Designing a minibinder against a CENP-V/GFA domain-containing protein

Target, a eukaryotic CENP-V/GFA domain-containing protein or one domain of it: MTTSIPDTPTFIPPNNSLTHDGWSNEDEATATCFCGKVQIVFPLKSPGLANTFLCNCTDCRKVTASMFATNFTTRDSHTRFSRGEDHLTLFVQDQTTTTGKNMINGFCKTCGTLMYRKSEGFEGMKFLRVGTVDDFKLHDTVLKPQHEQFVGCRVGWWSGVDDAKKYEKMME

Starting binder, 83 residues: GLDPKNYSKAEIRTILRELEAEEDALLAKIRPKQYEVNQLRQSPDAKSPATKARIAALEVEVRALIDELNAVSKLEAKFDKAN

The two are predicted to dock like this:
Amino acid sequence: MTTSIPDTPTFIPPNNSLTHDGWSNEDEATATCFCGKVQIVFPLKSPGLANTFLCNCTDCRKVTASMFATNFTTRDSHTRFSRGEDHLTLFVQDQTTTTGKNMINGFCKTCGTLMYRKSEGFEGMKFLRVGTVDDFKLHDTVLKPQHEQFVGCRVGWWSGVDDAKKYEKMME
Amino acid sequence: GLDPKNYSKAEIRTILRELEAEEDALLAKIRPKQYEVNQLRQSPDAKSPATKARIAALEVEVRALIDELNAVSKLEAKFDKAN
């Protein structure tokens, strides 16, 4: 940095610490969209944090625009928006199976960051996105995927997540 | 409070632009304050009484700004539905 430093940084690189304007402690952490308007506070411990998983399915690849999605499941009772809940655009995927379960995708209407997915078949739960989590240390620790779904859909140049339990479909 | 029924479509669009500008201004105040809190908590001085007091003061400011932002966002959503 030499002659011109922005007065308000738009992105702050990790330095073994938080990025963005998020926070974390022993019990909770934040996930924030790219532009900062939507922020979710979520639990780091059971029962609020239910699981961590990576999904290779084609729906996840399309909605994430990446070769896989890295997710974690939280209970709605332990999850809240600190700001920006009214700033979401919802994309509803109709499921035509015998289950009839819809999948709701919540995006920031300004920057397009996918903040959560919610299945009608998993009442009281949200699937949050590991990449939205502001404390980068959690990406490698608490939020490392313990489960890998749809391994038959995995792209051929990648061998998957070491030590994660493998599933041909969704985990139970 | 403000009721979208009392305004024309052109007035609603103007109000929406002003509300979005206010959201952006509030966020521009929130983000650096929270960033400063994060830096202070990671500093060697984090446990000192002076640093703890500065963190507490910043957190009060951030909460107040977040409350303002959420109120503006609710009003924006109300006018957005009427547009």
């Amino acid at each position: 940095m030499t002659t011109s430093i922005p007065d308000t940084p738009t992105f702050i690189p990790p330095n073994n610490s938080l990025t963005h304007d998020g926070w974390s402690n022993e019990d909770e952490a934040t996930a924030t969209c790219f532009c900062g308007k939507v922020q979710i506070v979520f639990p780091l411990k059971s029962p609020g944090l239910a699981n961590t998983f990576l999904c290779n399915c084609t729906d996840c690849r399309k909605v994430t625009a990446s070769m896989f999605a890295t997710n974690f499941t939280t209970r709605d009772s332990h999850t809240r928006f600190s700001r920006g809940e009214d700033h979401l655009t919802l994309f509803v995927q109709d499921q035509t199976t015998t289950t009839g379960k819809n999948m709701i995708n919540g995006f920031c209407k300004t920057c397009g960051t996918l903040m959560y997915r919610k299945s009608e078949g998993f009442e009281g739960m949200k699937f949050l996105r590991v990449g939205t989590v502001d404390d980068f240390k959690l990406h490698d620790t608490v939020l490392k995927p313990q489960h890998e779904q749809f391994v038959g859909c995995r792209v051929g140049w990648w061998s998957g997540v070491d030590d994660a339990k493998k599933y041909e479909k969704m985990m139970e | 409070g403000l009721d979208p029924k009392n305004y024309s479509k052109a007035e609603i669009r103007t109000i929406l632009r002003e509300l979005e500008a206010e959201e952006d201004a509030l966020l521009a105040k929130i983000r650096p304050k929270q960033y400063e809190v994060n830096q202070l908590r990671q500093s060697p001085d984090a446990k000192s009484p002076a640093t703890k007091a500065r963190i507490a003061a910043l957190e009060v400011e951030v909460r107040a700004l977040i409350d303002e932002l959420n109120a503006v966002s609710k009003l924006e959503a109300k006018f957005d539905k009427a547009n």

The site consisted mostly of target loops, around Leu18 to Trp23, Cys35 to Lys37, Gly84 to His87 and Lys109, together with the strand residues Gln39, Ser82 and Arg83. All binding outcomes here are predictions drawn from computed structures of the complex, and nothing was measured.

On the starting binder's first helix, Asp24 formed a salt bridge with target Lys37, and Leu27 lay against target Gly36, Lys37 and Arg83. Binder Arg31 and Gln34 rested on target Asp21, while binder Arg31 and Asn38 hydrogen-bonded to the target backbone at Cys35 and Gly22, respectively. On the second helix, Leu69 and Asn70 met target Arg83, Asn70 bonded to the backbone of target Ser82, and Glu76 paired with target Lys109. Each variant was made by editing the best binder so far, called the reference, and was compared with it.

The first variant changed glutamine 42 to lysine, serine 73 to alanine and lysine 74 to asparagine, and was predicted to bind far worse. Gln42 had only grazed target Leu18, and the other two had grazed target Asp86. The variant could not be placed reliably on the target, which such light contacts do not explain.

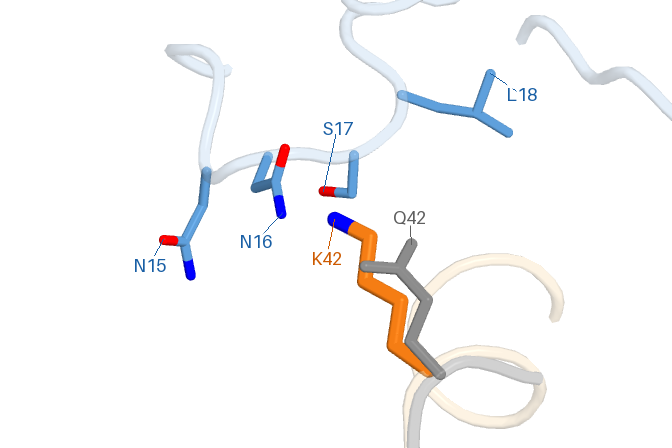
Glutamine 42 to lysine near target Asn15 to Leu18, with the old side chain gray, the new one orange and target residues blue. Throughout, dashed lines are the polar contacts of just the one model drawn; some don't hold up in repeat predictions, and the text doesn't count them.

Glutamate 20 to alanine, leucine 27 to tyrosine and glutamine 34 to phenylalanine together came out far behind in the prediction. Glu20 had no steady contact, but Leu27 and Gln34 both lay against the target. Aromatic rings may have been too bulky there, although no dependable complex emerged to show it.

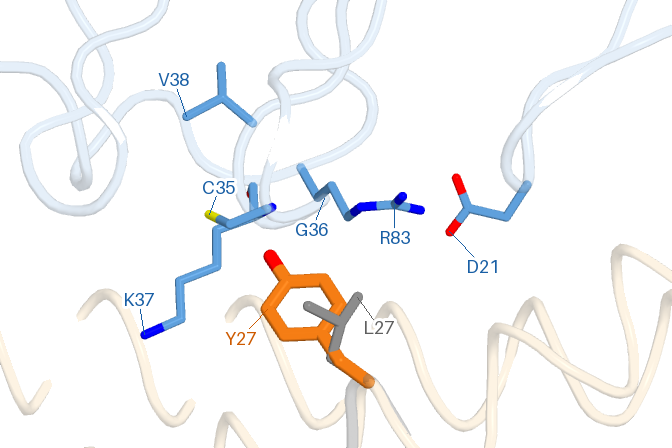
Leucine 27 to tyrosine, with target Gly36, Lys37 and Arg83.

Changing glutamate 23 to aspartate left predicted binding about the same. The shorter acid still brushed target Lys37 and now also target His87. The binder shifted, and its Glu76 lost the salt bridge to target Lys109. The edit was not kept.

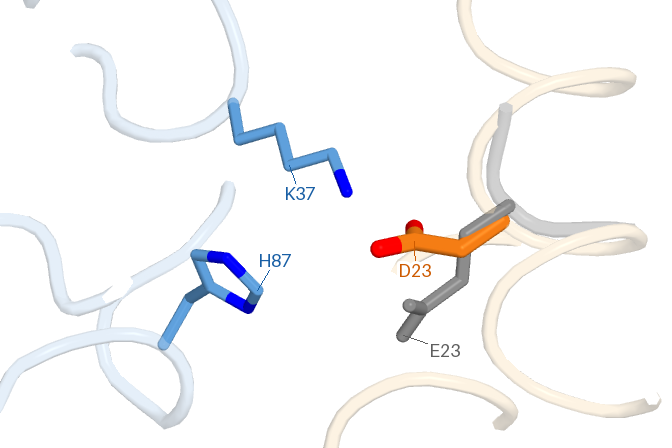
Glutamate 23 to aspartate beside target Lys37 and His87.

A variant with leucine 27 to arginine, tyrosine 35 to glutamine and alanine 77 to serine was predicted to bind much more weakly. Its position on the target was uncertain. Tyr35 and Ala77 had made only marginal contacts, so one plausible cause is the positive charge introduced at position 27, beside target Lys37 and Arg83.

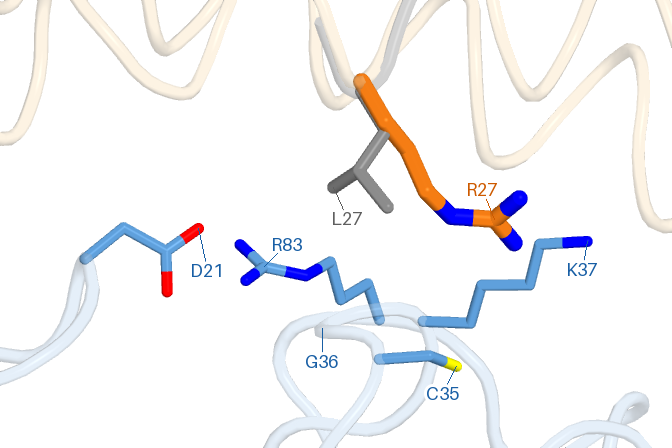
Leucine 27 to arginine among target Gly36, Lys37 and Arg83.

Combining leucine 27 to isoleucine, tyrosine 35 to arginine and asparagine 38 to serine was expected to hurt greatly. Asn38 had touched target Leu18 and bonded to the backbone of target Gly22, and serine may be too short to do the same. With no trustworthy complex, the three edits could not be told apart.

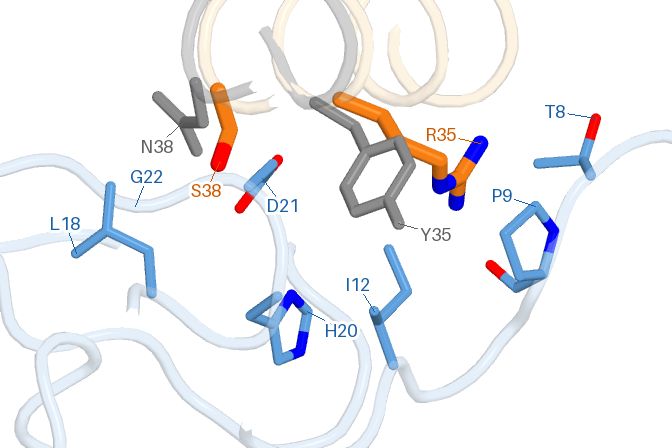
Asparagine 38 to serine and tyrosine 35 to arginine, near target Leu18, His20 and Gly22.

Glutamine 42 to methionine, made alone, was predicted to bind far worse. The slight contact of Gln42 with target Leu18 does not explain why the binder lost its defined placement. The result does suggest that replacing Gln42 could have been enough to set back the first variant too.

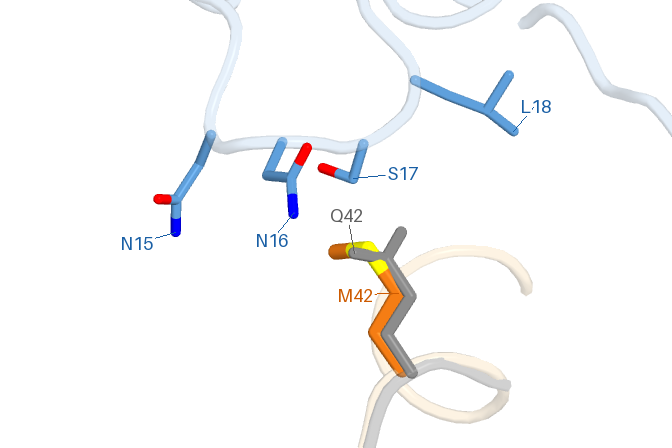
Glutamine 42 to methionine beside target Asn15 to Leu18.

Glutamate 23 to aspartate, isoleucine 30 to leucine and lysine 74 to arginine came out far behind in the prediction. The old residues had lightly touched target Lys37, Arg83 and Asp86, respectively, and the new contacts could not be determined. Since Asp23 alone had been neutral, the other edits or the combination were probably responsible.

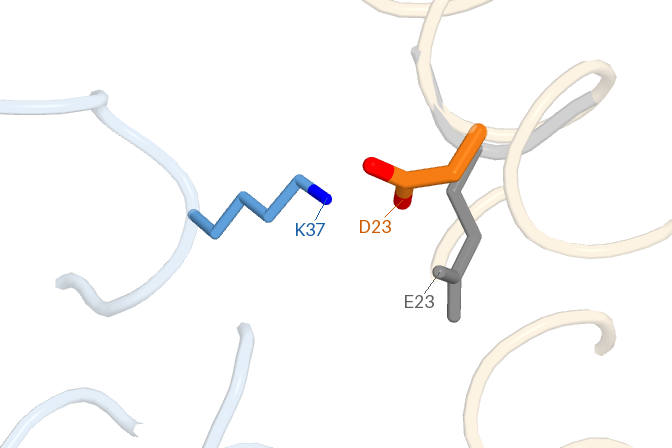
Glutamate 23 to aspartate next to target Lys37.

With isoleucine 66 to aspartate, the binder was predicted to bind better. Isoleucine had scarcely reached target Ser82 and Arg83, whereas aspartate settled against Ser82 and formed a salt bridge with Arg83. The binder also shifted, and its Lys74 paired with target Asp86. Giving the target arginine an opposite charge probably drove the gain. This variant became the reference.

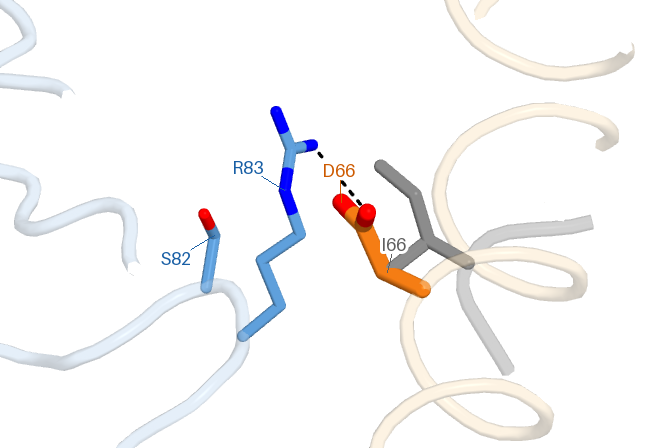
Isoleucine 66 to aspartate, with target Ser82 and Arg83.

Aspartate 24 to tryptophan, asparagine 38 to isoleucine and aspartate 80 to tyrosine were together expected to hurt severely. In the reference, Asp24 and Asp80 formed salt bridges with target Lys37 and Lys109. The replacements could supply neither those charges nor the hydrogen bonding of the Asn38 amide, which may be why no convincing complex formed.

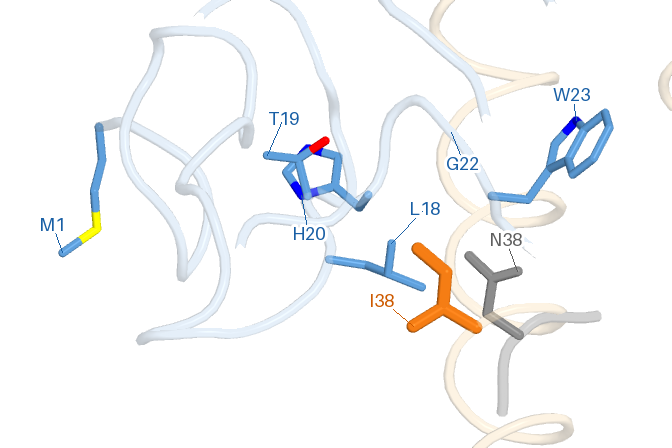
Asparagine 38 to isoleucine near target Leu18, His20, Gly22 and Trp23.

The variant carrying proline 32 to lysine, tyrosine 35 to threonine and aspartate 66 to glutamate came out ahead in the prediction. Tyr35 had no steady contact in the reference, but Thr35 lay against target His20 and hydrogen-bonded to its backbone, as binder Asn38 now did too. Lys32 made no steady contact, though removing a proline may have stabilized the helix. Glu66 only skimmed target Gln39, Ser82 and Arg83, and the salt bridges from binder positions 23, 66 and 74 were lost. No single edit can take the credit, and all three passed into the new reference.

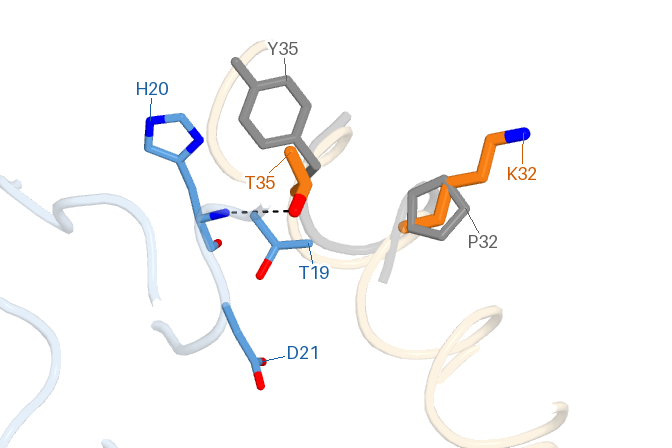
Tyrosine 35 to threonine and proline 32 to lysine, with target Thr19, His20 and Asp21.

Leucine 27 to valine, arginine 31 to aspartate and lysine 47 to arginine gave a binder predicted to bind far more weakly. It had no reliable placement. Lys47 had no steady contact, but Arg31 had formed a salt bridge with target Asp21 and hydrogen bonds to target Thr19 and the Cys35 backbone. An aspartate there would probably repel Asp21.

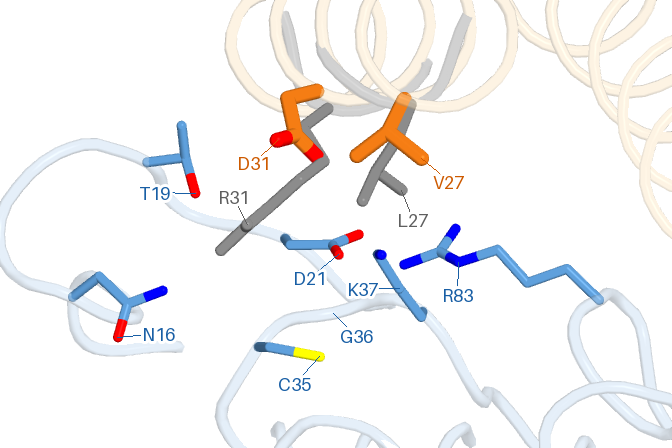
Arginine 31 to aspartate and leucine 27 to valine, near target Thr19, Asp21, Cys35 and Lys37.

Leucine 69 to isoleucine made little difference to predicted binding. Contact with target Arg83 loosened, binder Glu23 regained its salt bridge to target Lys37, and binder Glu76 lost its bridge to target Lys109. These changes may have offset one another, and the reference kept leucine.

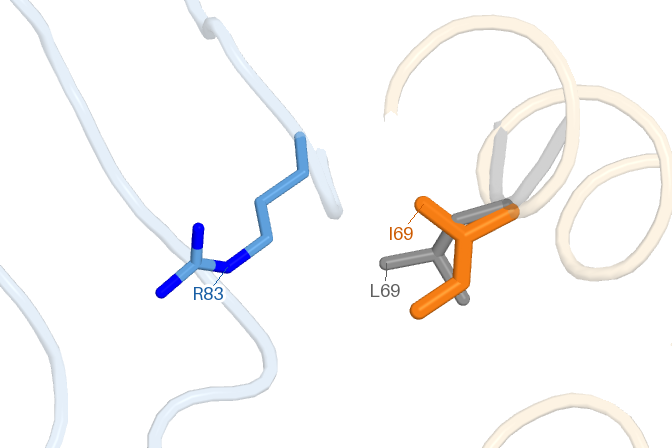
Leucine 69 to isoleucine beside target Arg83.

On its own, arginine 31 to serine was expected to hurt. Serine still touched target Thr19 and Asp21, but lacked the salt bridge to Asp21 and the hydrogen bonds to target Thr19 and Cys35. In this reference, arginine's reach and polar tip appeared to be useful.

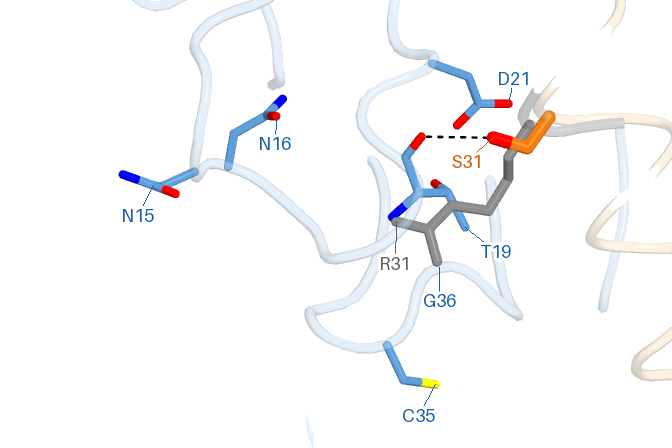
Arginine 31 to serine, with target Thr19, Asp21 and Cys35.

Leucine 27 to lysine, asparagine 38 to glutamine and asparagine 70 to glutamate fell far behind in the prediction. Asn38 had bonded to the target backbone at His20 and Gly22, and Asn70 at Ser82. Longer side chains may have spoiled that geometry, and Lys27 would have faced positive target residues, but the complex was too uncertain to confirm either idea.

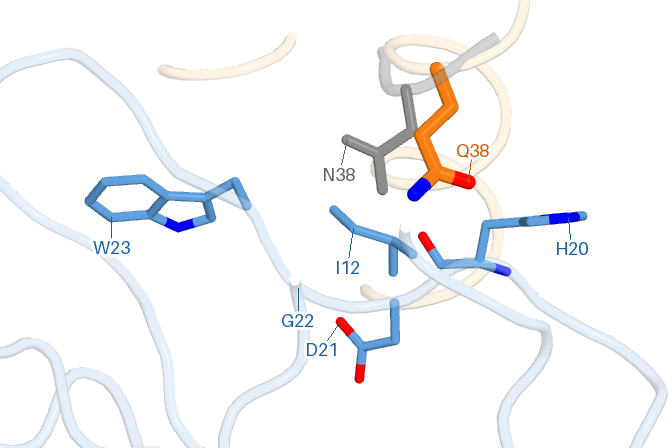
Asparagine 38 to glutamine beside target His20 to Trp23.

After glutamine 34 to isoleucine, asparagine 38 to leucine and arginine 41 to serine, the binder was predicted to bind worse. Ile34 kept contact with target Asp21 but lost Gly22 and Trp23. Leu38 gave up the backbone bonds and merely grazed target Ile12, while Ser41 lost arginine's faint contacts. The binder shifted, breaking the links from its Thr35 to target His20 and its Glu76 to target Lys109. This target loop seemed to prefer hydrogen-bonding partners to hydrophobic ones.

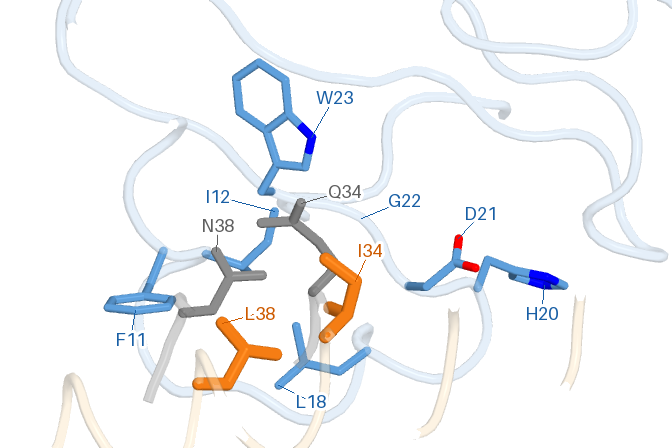
Asparagine 38 to leucine and glutamine 34 to isoleucine, near target Ile12 and His20 to Trp23.

Arginine 41 to glutamine, glutamate 66 to glutamine and lysine 74 to glutamine were expected to hurt greatly. All three original residues had touched the target only lightly, so direct contacts do not explain why the binder could no longer be placed. Lost attraction to target Arg83 and Asp86 is one possibility.

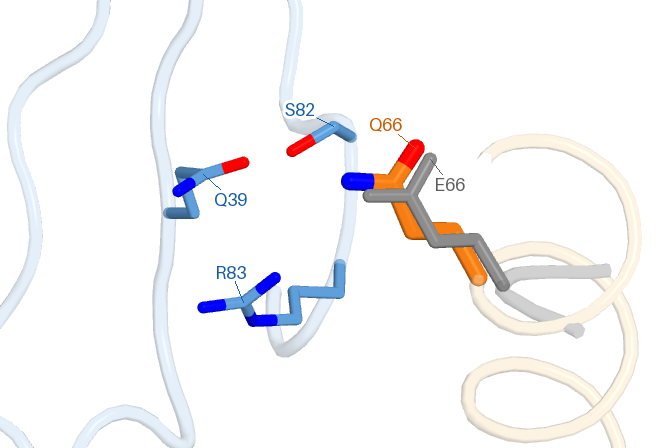
Glutamate 66 to glutamine, with target Gln39, Ser82 and Arg83.

With serine 73 to phenylalanine, the binder was predicted to bind more tightly. Serine had hardly reached target Asp86, whereas the ring lay against target Lys37, Gly84, Asp86 and His87, apparently filling unused space. Binder Glu23 and Lys74 regained their salt bridges to target Lys37 and Asp86, and binder Glu66 gained contact with target Arg83 as Leu69 lost it. This variant became the reference.

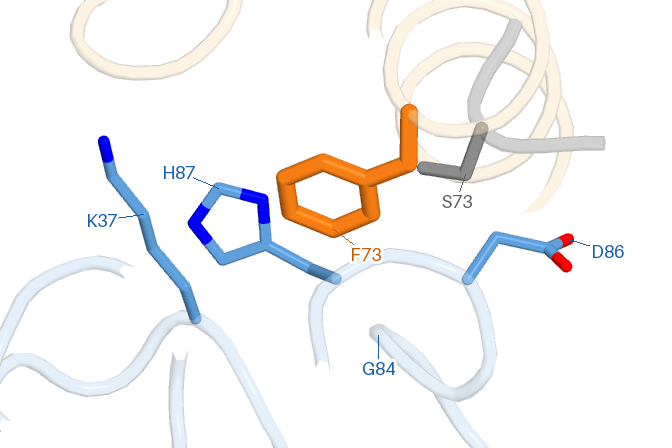
Serine 73 to phenylalanine among target Lys37, Gly84, Asp86 and His87.

Aspartate 24 to glutamate, leucine 27 to methionine and arginine 31 to valine came out about level in the prediction. Glu24 preserved the salt bridge to target Lys37, and Met27 kept leucine's contacts while also reaching target Arg83. Val31 still touched target Asp21 but lost the bond to the Cys35 backbone, and binder Glu76 lost its links to target His87 and Lys109. Added packing, including from binder Glu23 and Leu69, may have compensated. The edits were not kept.

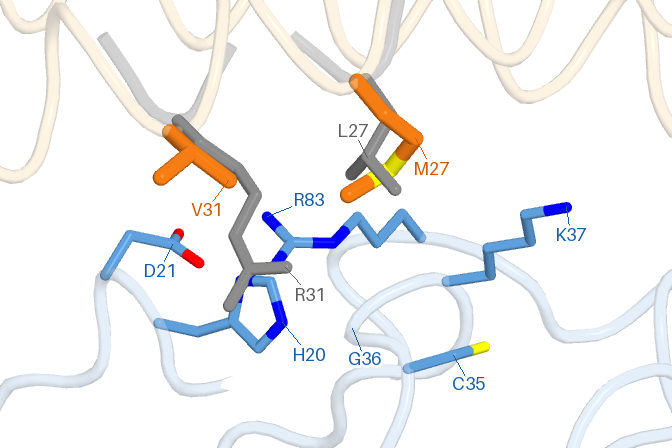
Leucine 27 to methionine and arginine 31 to valine, with target Asp21, Cys35, Lys37 and Arg83.

The best design was the Phe73 variant, predicted to bind far better than the start. It carried proline 32 to lysine, tyrosine 35 to threonine, isoleucine 66 to glutamate (by way of aspartate) and serine 73 to phenylalanine.

Final binder: GLDPKNYSKAEIRTILRELEAEEDALLAKIRKKQTEVNQLRQSPDAKSPATKARIAALEVEVRALEDELNAVFKLEAKFDKAN

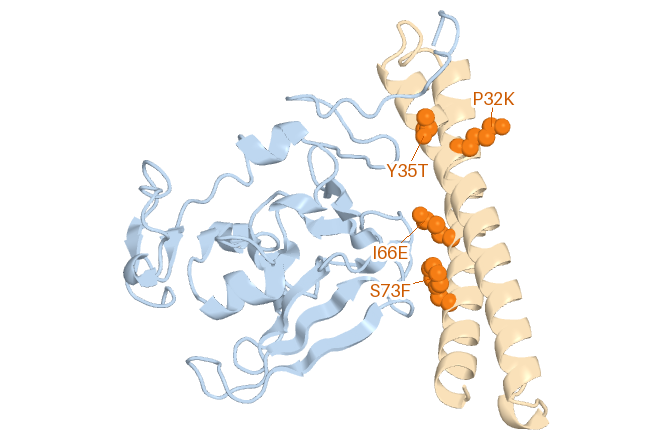
The whole final complex, with the target pale blue, the binder pale orange and side chains that differ from the start as orange spheres.

Against this target, the predictions favored compact polar side chains that hydrogen-bond to its backbone: binder Thr35, Asn38 and Asn70, facing target His20, Gly22 and the Ser82 to Gly84 stretch. They also favored complementary charges, with binder acids at 23 and 24 for target Lys37, at 66 for target Arg83 and at 76 and 80 for target Lys109, and a lysine at 74 for target Asp86. The gains isolated by single edits were aspartate at binder position 66 and an aromatic ring at 73. Binder position 27 suited leucine or methionine, and at 31 arginine was preferred to serine, although valine was tolerated alongside other edits.

The predictions argued against replacing binder Gln42, for reasons the contacts left unclear. On the weaker evidence of combined edits, they also disfavored positive, aromatic or beta-branched side chains at binder position 27, an acid at 31, hydrophobic replacements for Gln34, and every tested substitute for Asn38.